# Reading the interface of a minibinder against a Micromonosporaceae nucleotide-binding protein

The binder covers a largely nonpolar surface of helices and loops, edged with charged side chains, on a nucleotide-binding protein from Micromonosporaceae.

Target sequence: MPDNRDVFVIHGRDEQARRALWGFLRSIDLHPLDWEEVVRTTGGPSPYMGEVLAKAFETNQAAVVLMTPDDGAILHESLRDRGDRAFEGELTGQVRPNVLLEAGMALALQRSRTVIIEIGTLRPVSDLAGLNTIHFDGTVESLHKIVQRLKGAGCVVNTNGTDWLDVDRFRNLAAYDRTF

Starting 64-residue minibinder: SEDADPEGAADLAPRFDFLEALVEKGLLPSSWIFKVVRSLAAEGYHDLADRLFRFIREFEARNS

This is the structural model for those sequences.
């Protein structure tokens, strides 16, 4: 049985956003664990990721996916088909491939226990109807949305007091306005 | 080869079998594969992006 306060976090290269998320998660008495550490301690040199994720969900209540615009993306012309939308020729922010792979696997294995937090301008991830996806803009309203989704994923959170409402930890994230 | 990092590509490639199986089973929508393709291309993994793109086009053709 997982501890209802334990979560593992899948993230890209944005350490500023990751540290802000860590501070927030701890402010509501959750225990974030870095997904890279889970992979290291659970699998061998070439682990089957499905097994690693299944074990992670045995010991953690939820997966938290932090999606930030780490890469620029324009779909290469050789990869386009005739049905592609007009924005395919524009440079937009993109989540790193490892984060998308691991998030997709988590969603497939435990959809209701996977929470996706998007920061900044990204190619749409929220196209997937019914996902627990939050577009986080640094406001108190979006912090409330994160708490509600974590509760919906089965986490026991502590919202007594006001420390978790401190939006200053999310002030001036480069991810809000990152350009490529 | 059009992959920017052949050793990194070798590390990523085994995960694709699991991802493709999830799509085949209806556990992951095919639109997720397009997101992965775009991200691979952005990091210079063009051969891997081509592999997944061919997979999803063939998958959609079988299921149309």
């Amino acid at each position: 049985m997982p501890d209802n306060r334990d979560v593992f976090v899948i993230h890209g290269r944005d350490e500023q956003a990751r540290r802000a998320l860590w501070g927030f998660l701890r402010s509501i008495d959750l225990h974030p664990l870095d997904w890279e550490e889970v992979v290291r301690t659970t699998g061998g040199p070439s682990p089957y990721m499905g097994e690693v994720l299944a074990k992670a969900f045995e010991t953690n209540q939820a997966a938290v996916v932090l999606m930030t615009p780490d890469d620029g993306a324009i779909l290469h012309e050789s990869l386009r088909d005739r049905g592609d939308r007009a924005f395919e020729g524009e440079l937009t922010g993109q989540v790193r491939p490892n984060v998308l792979l691991e998030a997709g696997m988590a969603l497939a294995l435990q959809r209701s226990r996977t929470v996706i937090i998007e920061i900044g301008t990204l190619r749409p991830v929220s196209d997937l109807a019914g996902l627990n996806t939050i577009h986080f803009d640094g406001t108190v309203e979006s912090l409330h949305k994160i708490v509600q989704r974590l509760k919906g994923a089965g986490c026991v959170v502590n919202t007594n007091g006001t420390d978790w409402l401190d939006v200053d930890r999310f002030r001036n994230l480069a991810a809000y306005d990152r350009t490529f | 080869s059009e992959d920017a990092d052949p050793e990194g590509a070798a590390d990523l490639a085994p995960r694709f079998d699991f991802l493709e199986a999830l799509v085949e089973k209806g556990l992951l929508p095919s639109s997720w594969i397009f997101k992965v393709v775009r991200s691979l291309a952005a990091e210079g993994y063009h051969d891997l992006a081509d592999r997944l793109f061919r997979f999803i086009r063939e998958f959609e053709a079988r299921n149309s």

All structures here are predictions, and every change in binding is computed from them rather than measured. Each variant is made from the best design so far, called the reference, and compared with it.

## Isoleucine in place of Pro29

Problem: What does isoleucine do at this binder loop position?

Solution: It is expected to reduce affinity sharply. Pro29 rests against target Leu128, whereas the variant cannot be placed reliably on the target. Both residues are nonpolar, so proline may matter for shaping the loop.

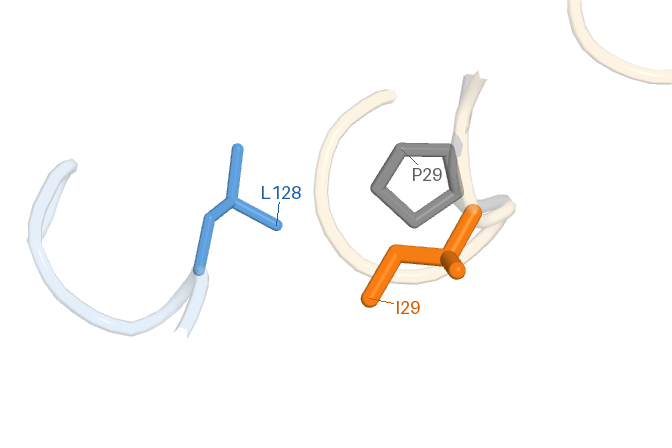
Isoleucine (orange) in place of Pro29 (gray), with target Leu128 (blue). The close-ups each come from a single predicted structure, whose polar contacts are dashed; the description keeps to bonds found in a majority of the models.

## Phenylalanine in place of Asp50

Problem: How does an aromatic ring compare with an acid in the binder's third helix?

Solution: Predicted affinity stays about the same, and the reference stands. Asp50 grazes target Leu79, while phenylalanine packs against it, and binder Arg57 gains a salt bridge to target Asp81. Added contacts need not bring an advantage.

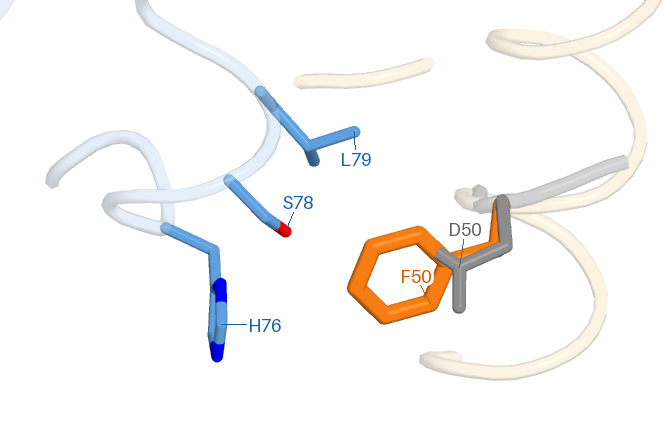
Phenylalanine in place of Asp50, with target His76, Ser78 and Leu79.

## Leucine in place of Ala49

Problem: What follows from enlarging this third-helix side chain?

Solution: The substitution is expected to reduce affinity. Ala49 has no lasting contact with the target, yet the variant lacks a dependable binding arrangement. The contacts do not explain why.

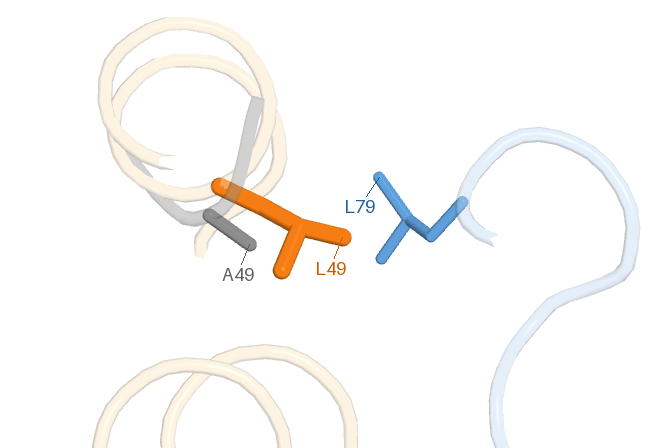
Leucine in place of Ala49, with target Leu79.

## Tyrosine in place of Asp11, leucine in place of Lys35

Problem: What happens when the first and second helices each lose a charge?

Solution: The pair is expected to enhance affinity, and this variant becomes the reference. Asp11 has no regular partner, but Tyr11 reaches target Glu102 with a hydrogen bond. Lys35 hydrogen-bonds to the backbone of target Pro124 and packs against Val125, while Leu35 only brushes that region. Elsewhere, binder Leu12, Phe34 and Val37 gain packing on target Pro97, Arg82 and Leu79, respectively. Neither substitution can be credited alone.

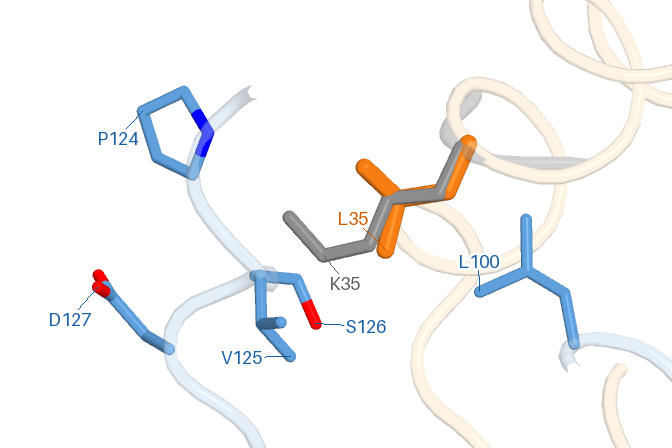
Leucine in place of Lys35, with target Leu100, Pro124 and Val125.

## Glutamine in place of Leu40

Problem: How does a polar amide fare at this second-helix position?

Solution: A large reduction in affinity is expected. Leu40 covers target Pro97, and with glutamine no convincing complex emerges. The nonpolar proline ring probably offers little to repay an amide for shedding water.

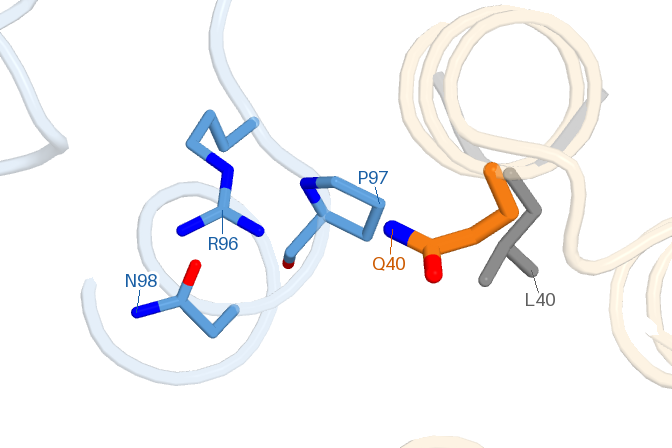
Glutamine in place of Leu40, with target Arg96, Pro97 and Asn98.

## Phenylalanine in place of Leu27, alanine in place of Leu28

Problem: What if one loop residue grows while its neighbor shrinks?

Solution: Together they are expected to reduce affinity greatly. In the reference, Leu27 skims target Ala108 and Leu28 lies over target Gly104; the variant's placement is uncertain. Alanine may be too short to fill the space above glycine, though the added ring could also be responsible.

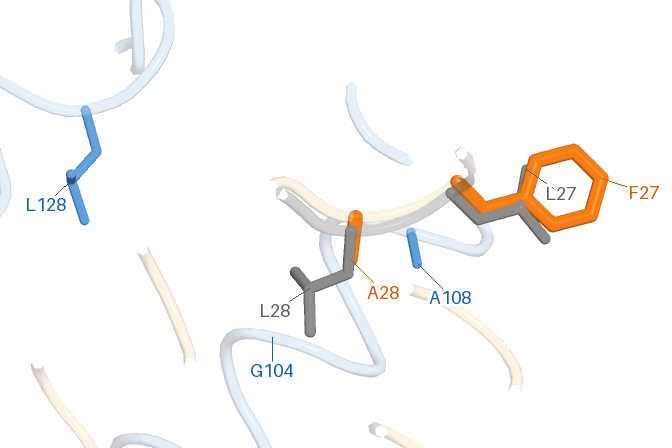
Phenylalanine in place of Leu27 and alanine in place of Leu28, with target Gly104, Ala108 and Leu128.

## Isoleucine in place of Trp32, valine in place of Tyr45

Problem: What comes of exchanging aromatics in the second helix and a loop for branched side chains?

Solution: Expected affinity falls steeply. Trp32 lies among target Met67, Ala103, Gly104, Leu107, Val125 and Leu128 and hydrogen-bonds to the backbone of Leu100. Binder Tyr45 meets target Pro97. The variant has no reliable fit, plausibly for want of the broad tryptophan ring, but the two effects are not separated.

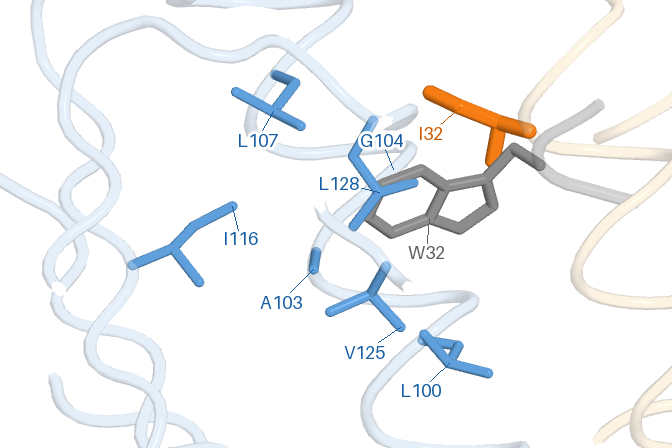
Isoleucine in place of Trp32, with target Leu100, Ala103, Gly104, Leu107, Val125 and Leu128.

## Phenylalanine in place of Arg15, alanine in place of Pro29

Problem: How do these first-helix and loop substitutions act together?

Solution: They are expected to reduce affinity markedly. Arg15 stretches across target Met49, Leu101 and Met105 and forms a salt bridge with Glu102, while binder Pro29 now lightly touches target Leu128. No clear bound position is found for the variant. Phenylalanine cannot make the salt bridge, but a looser loop might contribute too.

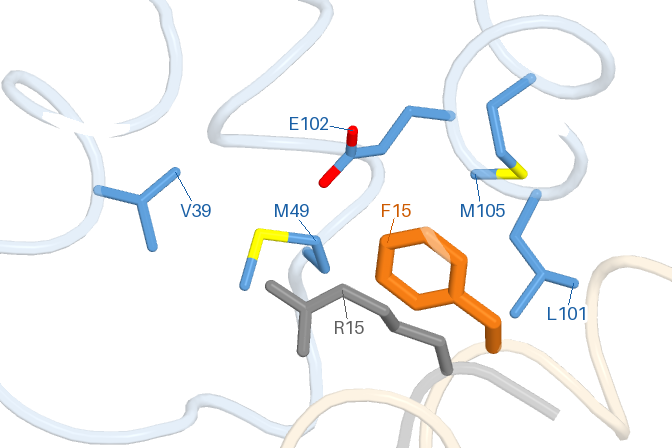
Phenylalanine in place of Arg15, with target Met49, Leu101, Glu102 and Met105.

## Serine in place of Leu19

Problem: What does a small polar residue do here in the first helix?

Solution: Serine is expected to enhance affinity and is carried forward. Leu19 packs against target Leu101, whereas serine only grazes it and target Met105. Binder Arg15 gains packing on target Glu102, which loses its hydrogen bond from binder Tyr11. Binder Leu12 and Arg38 also lose packing on target Leu101 and Arg123, respectively. A smaller residue may let its neighbors settle, but the contacts do not clearly explain the gain.

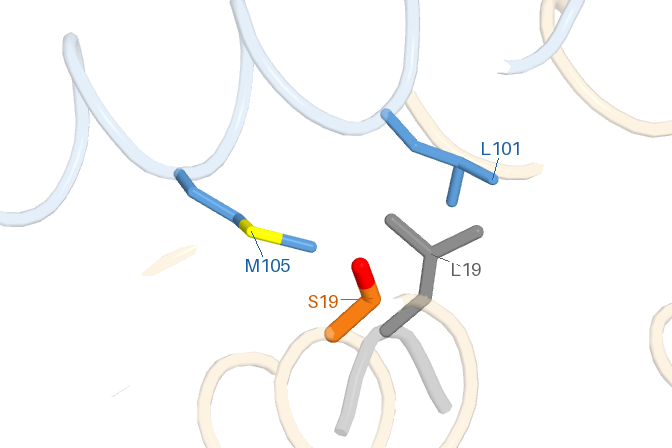
Serine in place of Leu19, with target Leu101 and Met105.

## Lysine in place of Leu28, aspartate in place of Glu43

Problem: What results from charging the loop and shortening a second-helix acid?

Solution: The combination is expected to reduce affinity severely. Leu28 covers target Gly104, and Glu43 forms a salt bridge with target Arg96 while leaning on Pro97. The variant's binding mode is unresolved. Lysine may put charge on a nonpolar patch, aspartate may fall short of the arginine, or both.

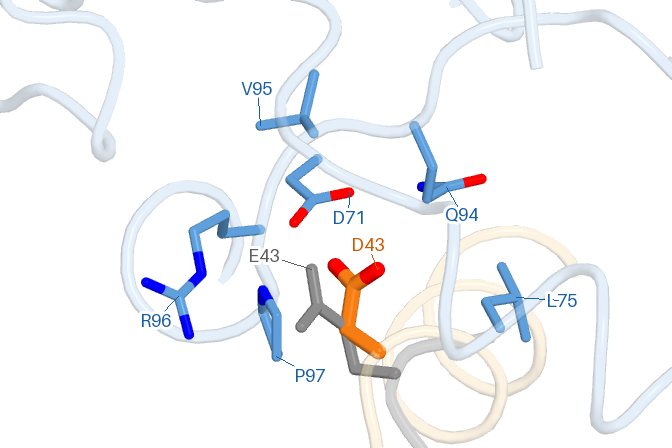
Aspartate in place of Glu43, with target Asp71, Arg96 and Pro97.

## Alanine in place of Ser31

Problem: What is the effect of removing this second-helix hydroxyl?

Solution: Essentially no change in affinity is expected, so serine stays. Either residue just reaches target Leu128, suggesting that the hydroxyl adds little. Binder Val36 loses its packing on target Leu100 without evident cost.

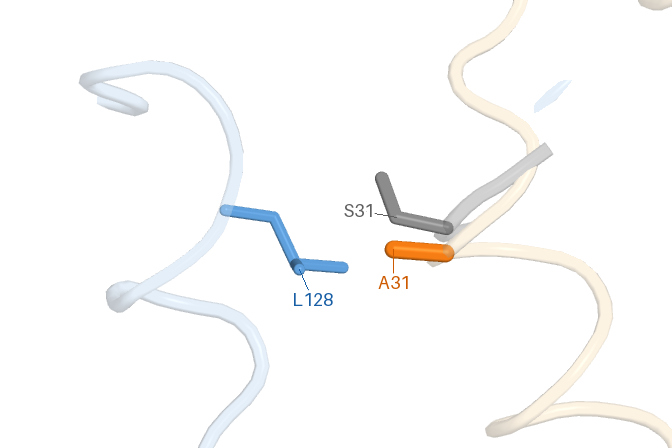
Alanine in place of Ser31, with target Leu128.

## Leucine in place of Trp32

Problem: How does leucine compare with tryptophan in the second helix?

Solution: It is expected to reduce affinity by a wide margin. In this reference, Trp32 hydrogen-bonds to the backbone of target Leu100 and contacts Ala103, Gly104, Leu107, Leu128 and Leu131. Leucine packs only against target Leu100 and Leu128, and its side chain cannot donate a hydrogen bond. Nonpolar character alone appears insufficient.

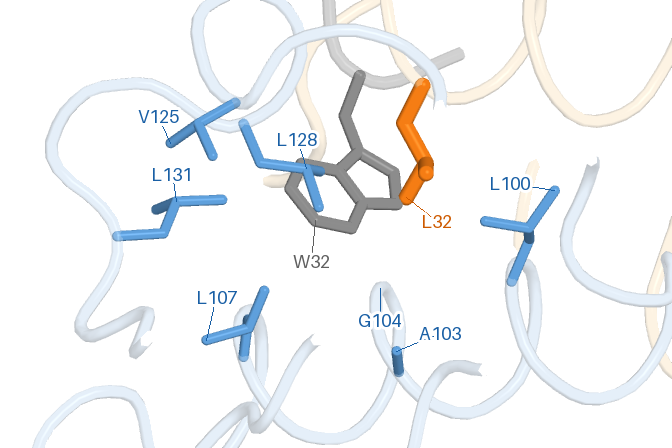
Leucine in place of Trp32, with target Leu100, Ala103, Gly104, Leu107, Leu128 and Leu131.

## Glutamate in place of Pro14

Problem: What happens when a first-helix proline becomes an acid?

Solution: Much lower affinity is expected. Pro14 makes only glancing contact with target Pro47 and Met49, yet the variant yields no trustworthy complex. Those contacts explain little; altered helix geometry or repulsion from target acids is possible.

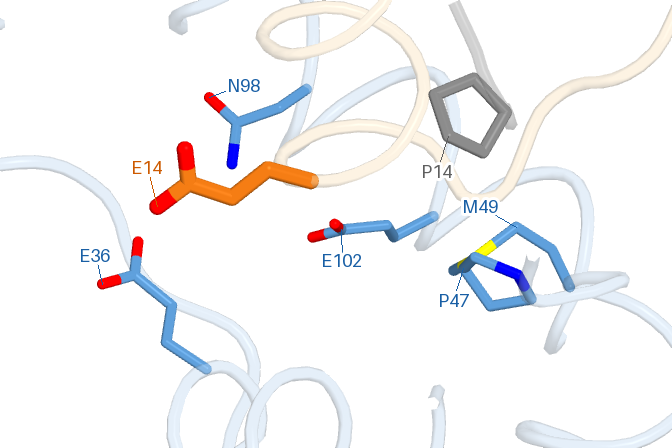
Glutamate in place of Pro14, with target Glu36, Pro47, Met49 and Glu102.

## Serine in place of Phe16, threonine in place of Ser19

Problem: How does the first helix respond to these substitutions, about a turn apart?

Solution: The pair is expected to reduce affinity strongly. Phe16 presses on target Leu101, and Ser19 brushes target Leu101 and Met105. The variant cannot be positioned with confidence. Lost nonpolar cover at position 16 is a plausible cause, although threonine's share is unknown.

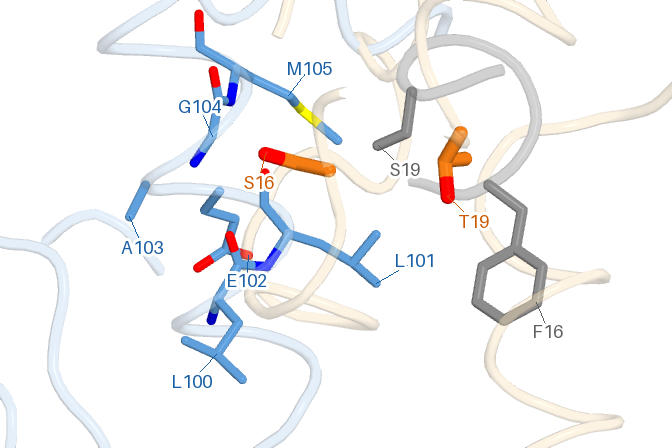
Serine in place of Phe16 and threonine in place of Ser19, with target Leu100 through Met105.

## Isoleucine in place of Phe16

Problem: What does a branched aliphatic residue do at this first-helix position?

Solution: Isoleucine is expected to enhance affinity and joins the reference. Like phenylalanine, it packs against target Leu101, while binder Tyr11 and Phe18 gain packing on target Glu36 and Leu53, respectively. Keeping a nonpolar contact with less bulk may seat the helix better.

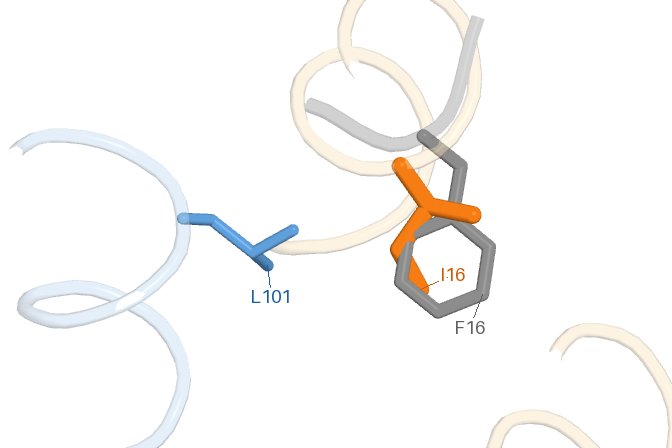
Isoleucine in place of Phe16, with target Leu101.

## Glutamate in place of both Phe18 and Arg38

Problem: What follows from adding an acid to each of the first two helices?

Solution: This variant is expected to reduce affinity. Phe18 spans target Tyr48, Met49, Gly50, Leu53, Met105 and Leu109. Glu18 packs only against the first two, adding hydrogen bonds to the target backbone at Met49 and Gly50. Position 38 trades a salt bridge with target Asp84 for one with Arg123, plus packing on Leu75. Binder Tyr11 loses its hold on target Glu36 and Asn98. The new polar contacts seem not to repay the lost packing, though neither substitution is isolated.

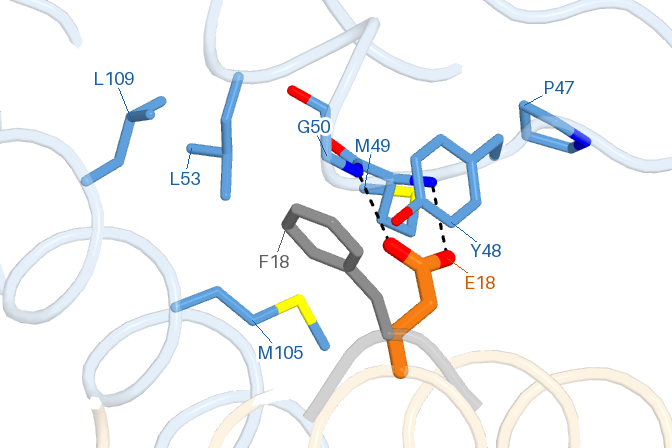
Glutamate in place of Phe18, with target Tyr48, Met49, Gly50, Leu53, Met105 and Leu109.

## Serine in place of Ala4, isoleucine in place of Phe18

Problem: How does the binder fare with these substitutions in its opening loop and first helix?

Solution: Reduced affinity is expected. Neither residue at position 4 steadily touches the target. Ile18 keeps target Tyr48, Met49 and Met105 but loses Gly50, Leu53 and Leu109, and binder Tyr11 parts from target Glu36. Isoleucine's shorter reach is the likelier cause, though it is not tested alone.

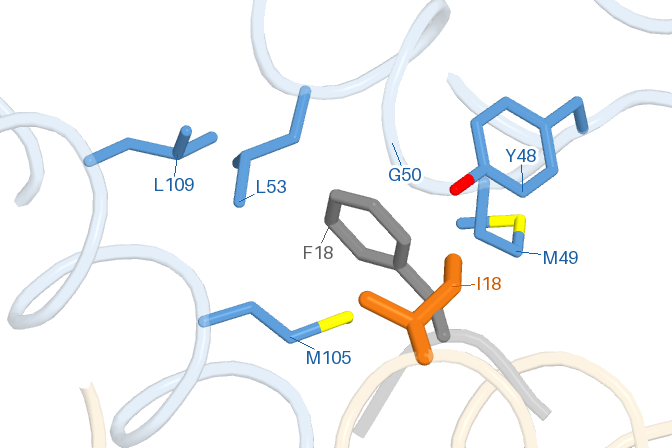
Isoleucine in place of Phe18, with target Tyr48, Met49, Gly50, Leu53, Met105 and Leu109.

## What the predictions favor

The best design carries tyrosine in place of Asp11, isoleucine in place of Phe16, serine in place of Leu19 and leucine in place of Lys35. Together these are expected to enhance affinity greatly over the start.

Final sequence: SEDADPEGAAYLAPRIDFSEALVEKGLLPSSWIFLVVRSLAAEGYHDLADRLFRFIREFEARNS

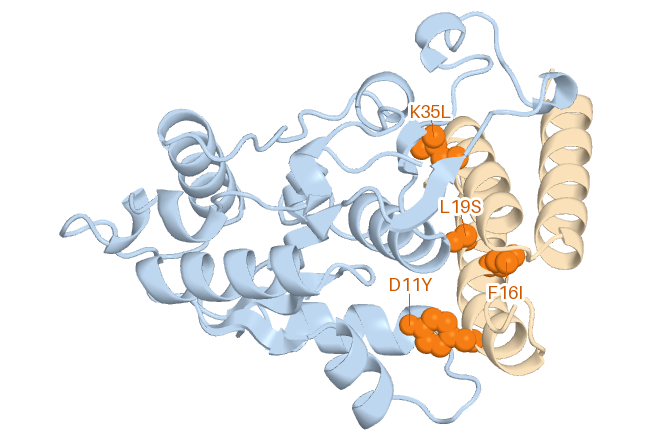
The final complex, with the target pale blue, the binder pale orange and side chains that differ from the start as orange spheres.

The predictions favor tryptophan at binder position 32, combining broad packing with a hydrogen bond to the target backbone. They also favor nonpolar cover from Ile16 on target Leu101 and Leu40 on target Pro97, with serine preferred to leucine at position 19.

Paired substitutions give less direct support to an aromatic Phe18 over the patch around target Met49, Leu28 over target Gly104, and the long charged side chains of Arg15 and Glu43, which pair with target Glu102 and Arg96.

The predictions argue against shrinking the aromatics at binder positions 18 and 32, putting polar groups at the main nonpolar contacts, or enlarging Ala49. They also favor keeping Pro14 and Pro29, despite their modest contact with the target.